Student: The target is the bacterial pyrroloquinoline quinone biosynthesis peptide chaperone PqqD.

Target sequence: MEISPVPNDGAAADPAATPRPTPPAVPPSGHPALSRHVRMRFDRTRERYVLLGPESVIVLNPTGADILGLCDGQRTVSDVAAELQGRYDRVVDDEVATFLARLVANRCVEIDDGP

Starting minibinder: EEEEEEEELREFAEKFLDIIFKIIKKNGDNIKVTFKPKREGDNVYIEFYFFDGDGEYRKSLIYRLEKIEKER

Folding the sequences together gives this model.
Amino acid sequence: MEISPVPNDGAAADPAATPRPTPPAVPPSGHPALSRHVRMRFDRTRERYVLLGPESVIVLNPTGADILGLCDGQRTVSDVAAELQGRYDRVVDDEVATFLARLVANRCVEIDDGP
Amino acid sequence: EEEEEEEELREFAEKFLDIIFKIIKKNGDNIKVTFKPKREGDNVYIEFYFFDGDGEYRKSLIYRLEKIEKER
Repeated sequence: MEISPVPNDGAAADPAATPRPTPPAVPPSGHPALSRHVRMRFDRTRERYVLLGPESVIVLNPTGADILGLCDGQRTVSDVAAELQGRYDRVVDDEVATFLARLVANRCVEIDDGP
Repeated sequence: EEEEEEEELREFAEKFLDIIFKIIKKNGDNIKVTFKPKREGDNVYIEFYFFDGDGEYRKSLIYRLEKIEKER
């Protein structure tokens, strides 16, 4: 595959032409897991974790990669935050919840409320 | 089958990583990039939309797909 840039500003439609909806809050008792539609990969050349989806790629910072590495469908959102609080020695509940809410909105994470 | 088609699309997305990493910072925050194909005449274009970790739109780019023609 070869692609080349099309010269010019604004050739693509602005995706923010309408107000962006606020992602819904995630329940702390929910069990997050990666959607079956995405794969998480470590890119050794670029030294970043990425989520590969059919219509998108998300390039993760280290915290995002840590969060998703704990999203096994068995841990709750609260469990993920508690484990990372132990690792980072800081409270991360809001950061975890906000990150996961965005990934749910992007259809990269699914949250199961239980059996 | 459906899983084969999705895997082909993910492999296609992987090819866009070179473009994405030329644009973003090596050690930057989370970045989401979406792809939208657009046909105009005989050409196929890919629109890339970049969003930061807070979900804020940052920019868009358009690339033209160039088919490599090979005689067999």

All structures here are predicted, and effects on binding are inferred from their interface scores rather than measured.

What do A13R and F35L do to the binder?

Tutor: The modelled interface improves. In the binder's helix, A13 grazes target G53 and V57, while R13 brushes L52. In its first strand, L35 keeps the backbone hydrogen bond to target E55 but loses the phenylalanine's packing on E55, S56 and V57. Binder E14 gains a salt bridge and a backbone hydrogen bond to target R46, which may explain the benefit, though neither change can be credited alone. This variant becomes the reference, the design we build on and compare against.

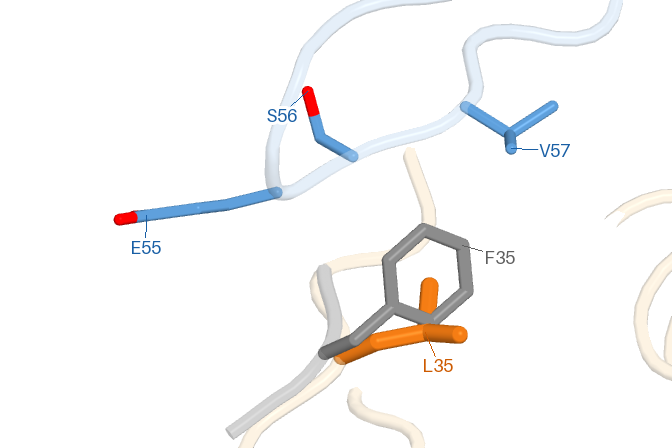
F35L beside target E55, S56 and V57, with the old side chain gray, the new one orange and the target blue. These views use one predicted model apiece and draw its polar contacts as dashes; the text counts only contacts that most of the models share.

Student: What about L35D, L65Q and I68F?

Tutor: That variant is far inferior by the score, with no reliable placement on the target. Binder L35 pairs with target E55, L65 in the third strand rests on M1 and I3, and I68 in the tail on M1. Aspartate near E55 could be repelled, and glutamine would weaken a hydrophobic contact. The reference stays.

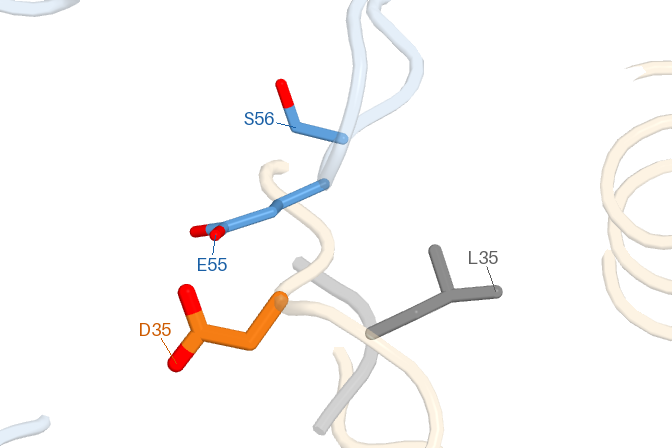
L35D near target E55 and S56, overlaid on the reference pose.

Student: And R10L, R13M and I24K?

Tutor: Predicted binding is much worse, and the pose is uncertain. In the binder's helix, R10 has no stable contact and R13 only skims target L52. Loop residue I24 lies against target V59, so placing a charged lysine on that nonpolar surface is a plausible cause.

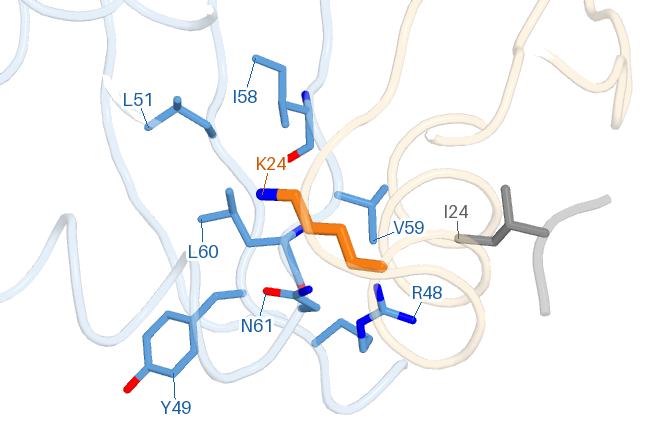
I24K overlaid on the reference pose, near target R48, V59 and N61.

Student: How does L17Q with N30I fare?

Tutor: The modelled interface deteriorates sharply, leaving no dependable pose. Binder L17, in the helix, leans on target R46. Loop residue N30 hydrogen-bonds to the backbone of target N61 and packs against N61 and F99. Isoleucine's side chain cannot make that bond, and glutamine makes position 17 polar.

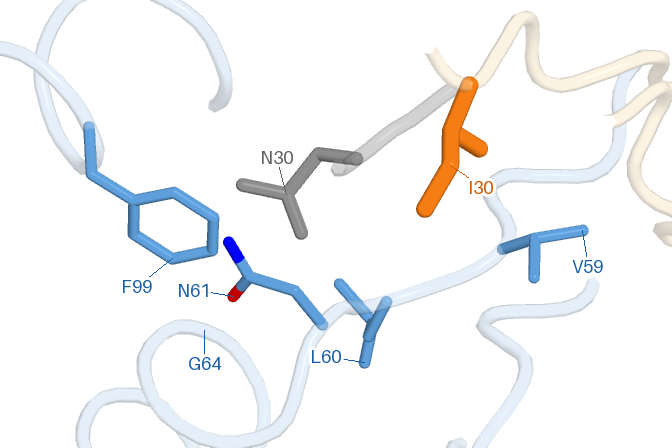
N30I overlaid on the reference pose, near target N61 and F99.

Student: Suppose those positions take L17D and N30T.

Tutor: This is also far inferior by the score and lacks a trustworthy pose. Aspartate might seem to suit target R46, and threonine can hydrogen-bond, but together they do not replace the originals. The binder may need leucine's hydrophobic bulk, asparagine's geometry, or both.

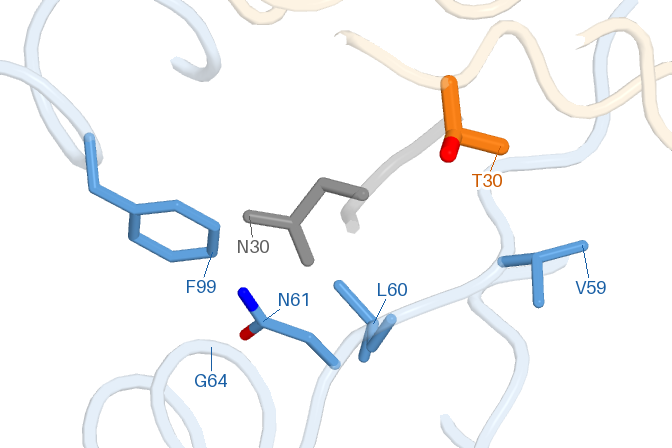
N30T overlaid on the reference pose, beside target N61 and F99.

Student: What happens with K15Y, D29R and K32Y?

Tutor: The variant is predicted to bind much worse. Y15, in the helix, keeps the hydrogen bond to target M1 and adds packing on M1, E2 and I3. However, loop residue R29 loses aspartate's hydrogen bond to target N61 and puts positive charge near R48. In the first strand, Y32 packs on target I58 and R102 but gives up lysine's bond to N106. Binder E14 also releases target R46. The added packing apparently cannot offset these polar losses.

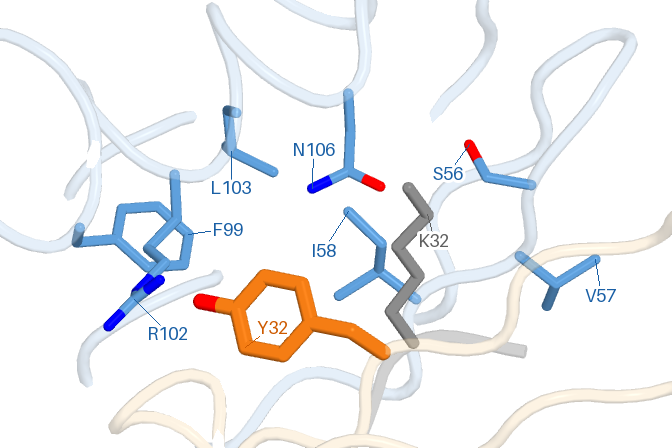
K32Y among target I58, R102 and N106.

Student: And K25Q, T34H and D54Q?

Tutor: The score is essentially unchanged. Loop residue Q25 loses the backbone hydrogen bond K25 makes with target R48. In the first strand, H34 packs and hydrogen-bonds with target E55, which threonine only grazes. Q54, in another loop, keeps a backbone bond to target R102 and adds one to R20. Gains and losses may cancel, and these changes are not kept.

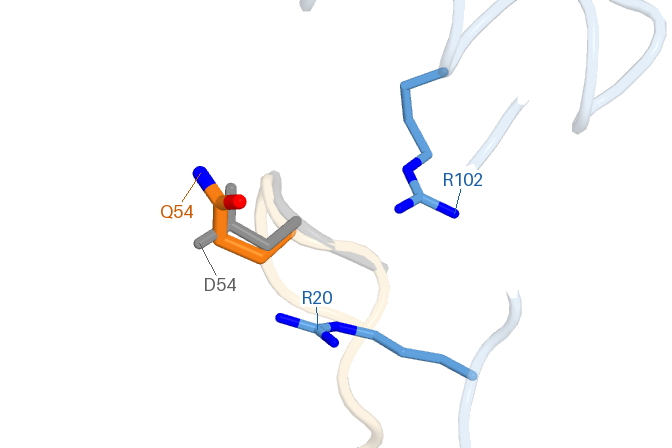
D54Q with target R20 and R102.

Student: What comes of R13H, F16Y and L35Q?

Tutor: The modelled interface deteriorates badly, and the binder has no clear placement. In the reference, R13 brushes target L52, its helix neighbour F16 sits on I3, and L35 pairs with E55. A hydroxyl at 16 or an amide at 35 could be costly if buried without a partner.

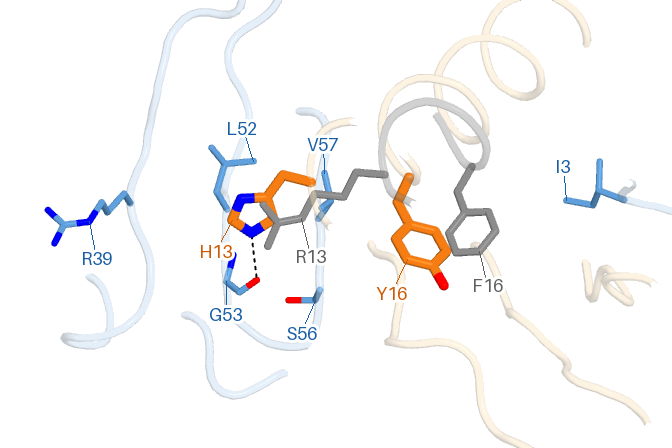
R13H and F16Y near target I3, L52 and V57.

Student: How about N27D, V33T and E66H?

Tutor: They are predicted to bind far worse. Loop residue 27 loses a faint contact with target R48, and binder D29 loses its bond to N61. On the strands, T33 still pairs with target V57, while H66 keeps its contacts with E2 and S4 and removes a like-charge pairing with E2. The contacts do not explain so large a drop.

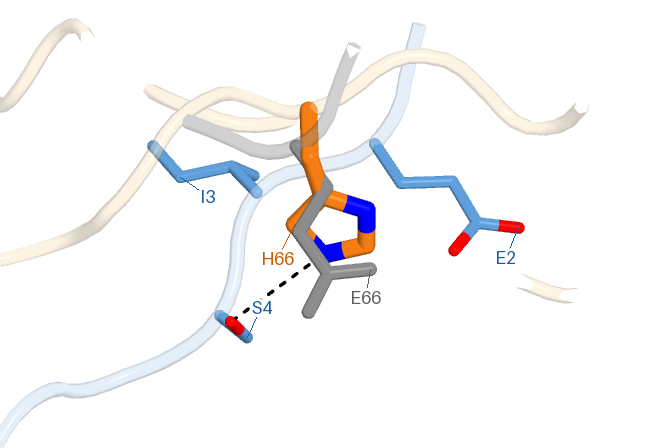
E66H alongside target E2, I3 and S4.

Student: What follows from R13L, K36R and Y63T?

Tutor: The result is far inferior by the score. L13 packs on target L52, and position 36 in the first strand has no lasting contact either way. In the third strand, Y63 covers target I3, S4 and P5, whereas threonine merely grazes M1. Binder F16 also leaves target I3. Losing the broad ring may loosen the hold on the target's N-terminal segment.

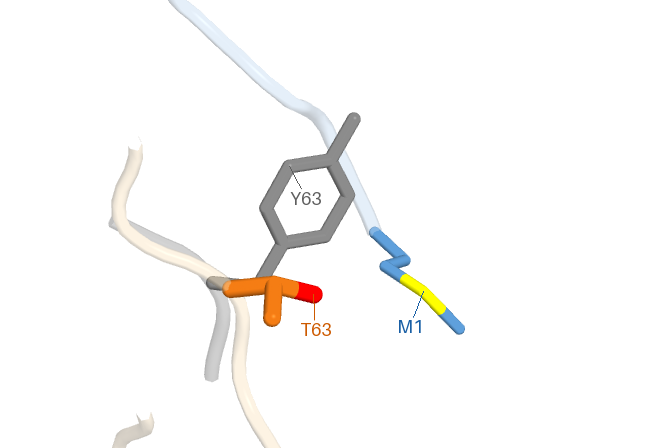
Y63T near target M1, with the old binder overlaid on the new pose.

Student: And K26Y, E56F and I62N?

Tutor: Predicted binding is much worse. In the loops, Y26 loses the backbone bond to target R48, and F56 gains only glancing contact with P19 and R20. In the third strand, N62 loses both isoleucine's packing and its backbone pairing with target V6, suggesting that a hydrophobic side chain helps hold these strands together. Binder E14 loses its bonds to target R46 too.

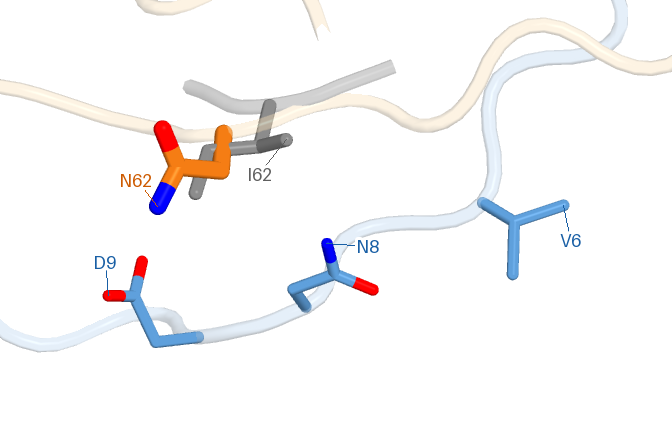
I62N near target V6, N8 and D9.

Student: What is the effect of E1S, E6I and K32R?

Tutor: The modelled interface improves. Neither position 1 at the binder's tip nor position 6 in its helix holds a contact, before or after. R32 retains packing on target I58 and N106, but loses the hydrogen bond to N106 and lies near positively charged R20. Binder L35 gains packing on target S56. These contacts do not clearly account for the improvement. All three changes carry forward into the new reference.

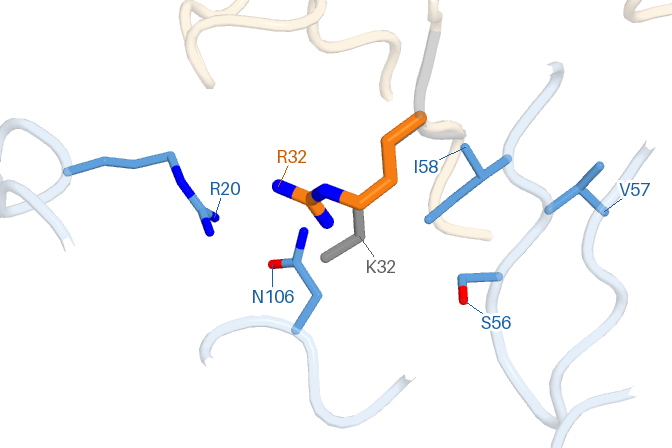
K32R with target R20, I58 and N106.

Student: How do K26W, R64S and L65I compare with that?

Tutor: They are far inferior by the score. W26 swaps a backbone bond to target R48 for packing on R48, N61 and P62, and binder G28 moves its backbone bond from R48 to N61. In the third strand, S64 still pairs with target S4, but I65 hardly reaches I3, where leucine packs. A rearranged loop and a poorer hydrophobic fit could both contribute.

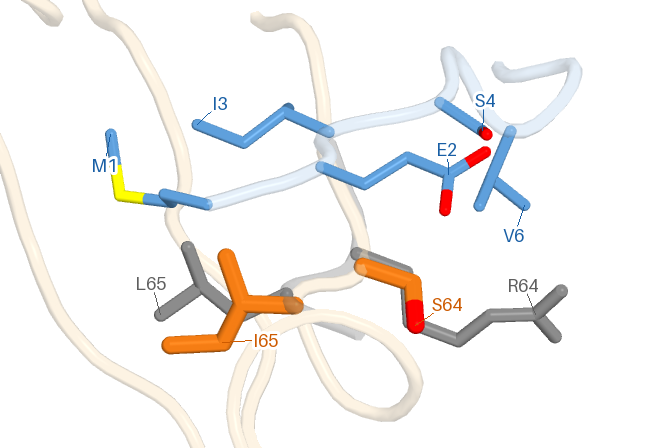
R64S and L65I along target E2, I3 and S4.

Student: What about R32D, F51M and I62V?

Tutor: The modelled interface deteriorates severely, with no credible pose. Each of the binder's strands is changed: R32 rests on target I58 and N106, F51 on P15, and I62 on V6. Aspartate might attract target R20, but all three replacements are smaller, so lost packing could dominate.

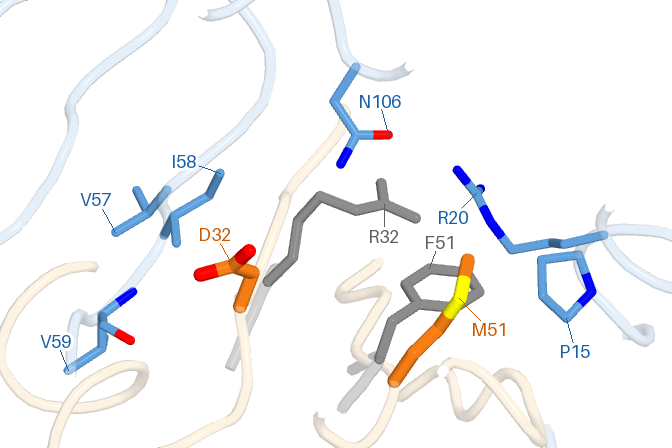
R32D and F51M overlaid on the reference pose, near target P15, R20, I58 and N106.

Student: And I20L, G55E and R64S?

Tutor: This variant is predicted to bind far worse, and its placement is unresolved. Binder I20, in the helix, packs on target V57, loop residue G55 skims R20 and R102, and R64 pairs with S4. Leucine alters the hydrophobic shape, and glutamate may strain a turn suited to glycine. R64S now features in two large declines, though never alone.

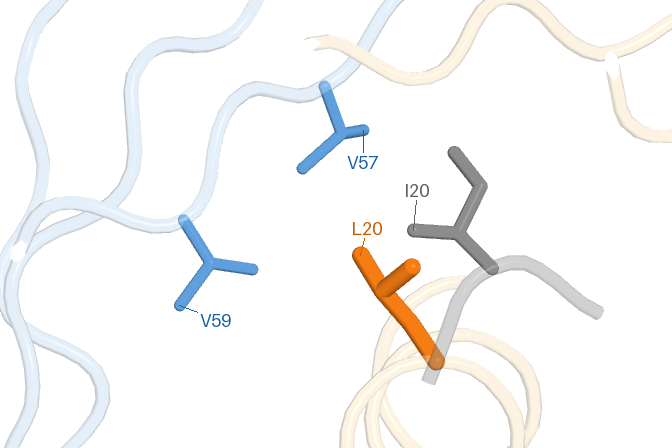
I20L beside target V57 and V59.

Student: What do Y63M and R64K do?

Tutor: They are inferior by the score. M63 keeps packing on target I3 and P5 but loses S4, and K64 loses the backbone pairing with S4. Binder Y45 also leaves target V6. Even with hydrophobicity and charge preserved, the third strand seems to sit less snugly.

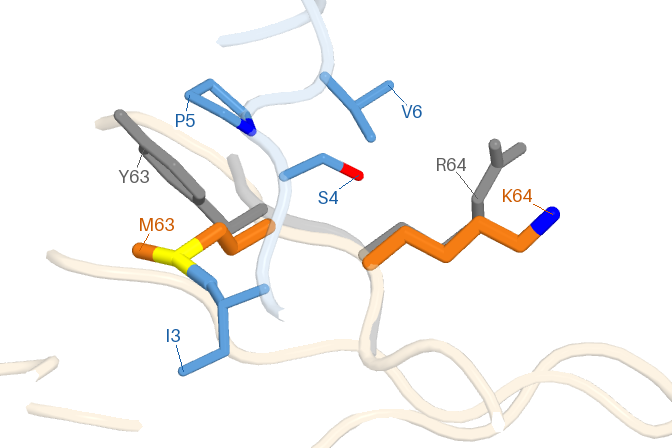
Y63M and R64K against target I3, S4, P5 and V6.

Student: What if L17I accompanies Y63M and R64K?

Tutor: Predicted binding is much worse than the reference's. I17 packs on target L52, whereas leucine lightly touches R41, D43, R46, L52 and V57. M63 again covers I3 and P5, but K64 has no stable contact, and binder F12 and K15 lose packing on target M1 and I3. The drop exceeds that of the pair alone, which implicates L17I in this setting, perhaps because branching near the backbone suits the helix poorly.

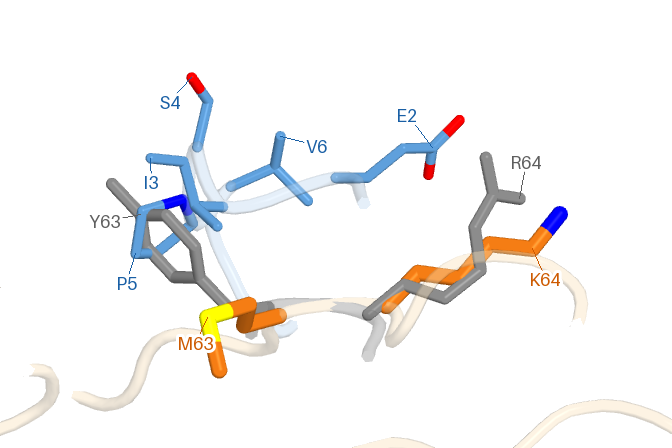
Y63M and R64K beside target E2 through V6.

Student: And R13S, V33A and F51W?

Tutor: The modelled interface deteriorates greatly, and the pose shifts. S13 trades packing on target L52 for hydrogen bonds to the backbone of G53 and P54. A33 still pairs with target V57, while W51 lies on R20 instead of P15. The helix gains contacts with target H37 and P54, but binder G28 and D29 lose their bonds to R48 and N61. The new seating apparently costs more than it gains.

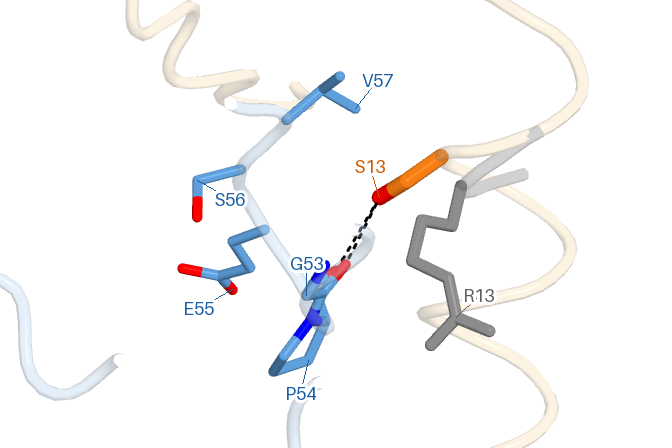
R13S near target G53, P54 and E55, with the old binder overlaid on the new pose.

Student: Which design is best overall?

Tutor: The one carrying E1S, E6I, A13R, K32R and F35L, which has a confidently modelled interface and is predicted to bind better than the start.

Final sequence: SEEEEIEELREFREKFLDIIFKIIKKNGDNIRVTLKPKREGDNVYIEFYFFDGDGEYRKSLIYRLEKIEKER

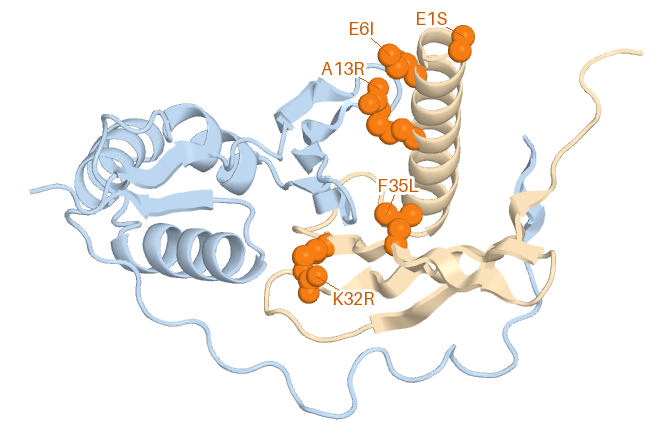
The final complex, with the target pale blue, the binder pale orange and the changed side chains as orange spheres.

Student: What does this target want from a binder?

Tutor: The predictions favor backbone pairing along two stretches: binder I31, V33 and L35 with target V59, V57 and E55, and binder I62, R64 and E66 with target V6, S4 and E2.

Around these, they favor well-fitted hydrophobic side chains. Binder F16, I19, Y63 and L65 gather around target I3, and I62 covers V6. Binder I20, F21 and I24 cover target V57 and V59, with leucine preferred over isoleucine at nearby 17, and aromatics at 49, 51 and 57 meet target P15.

Polar contacts complete the modelled interface. Acidic E14 and D18 in the binder meet target R46, with E14 also reaching R41. The loop from 26 to 30 holds target R48 and N61, using aspartate at 29 and asparagine at 30. A long side chain at 32 spans target I58 and N106.

The predictions argue against shrinking or adding polarity to the hydrophobic contacts, putting bulky aromatics at 26, or assuming similar residues are interchangeable. Because the changes come in groups, most single-position preferences remain inferences.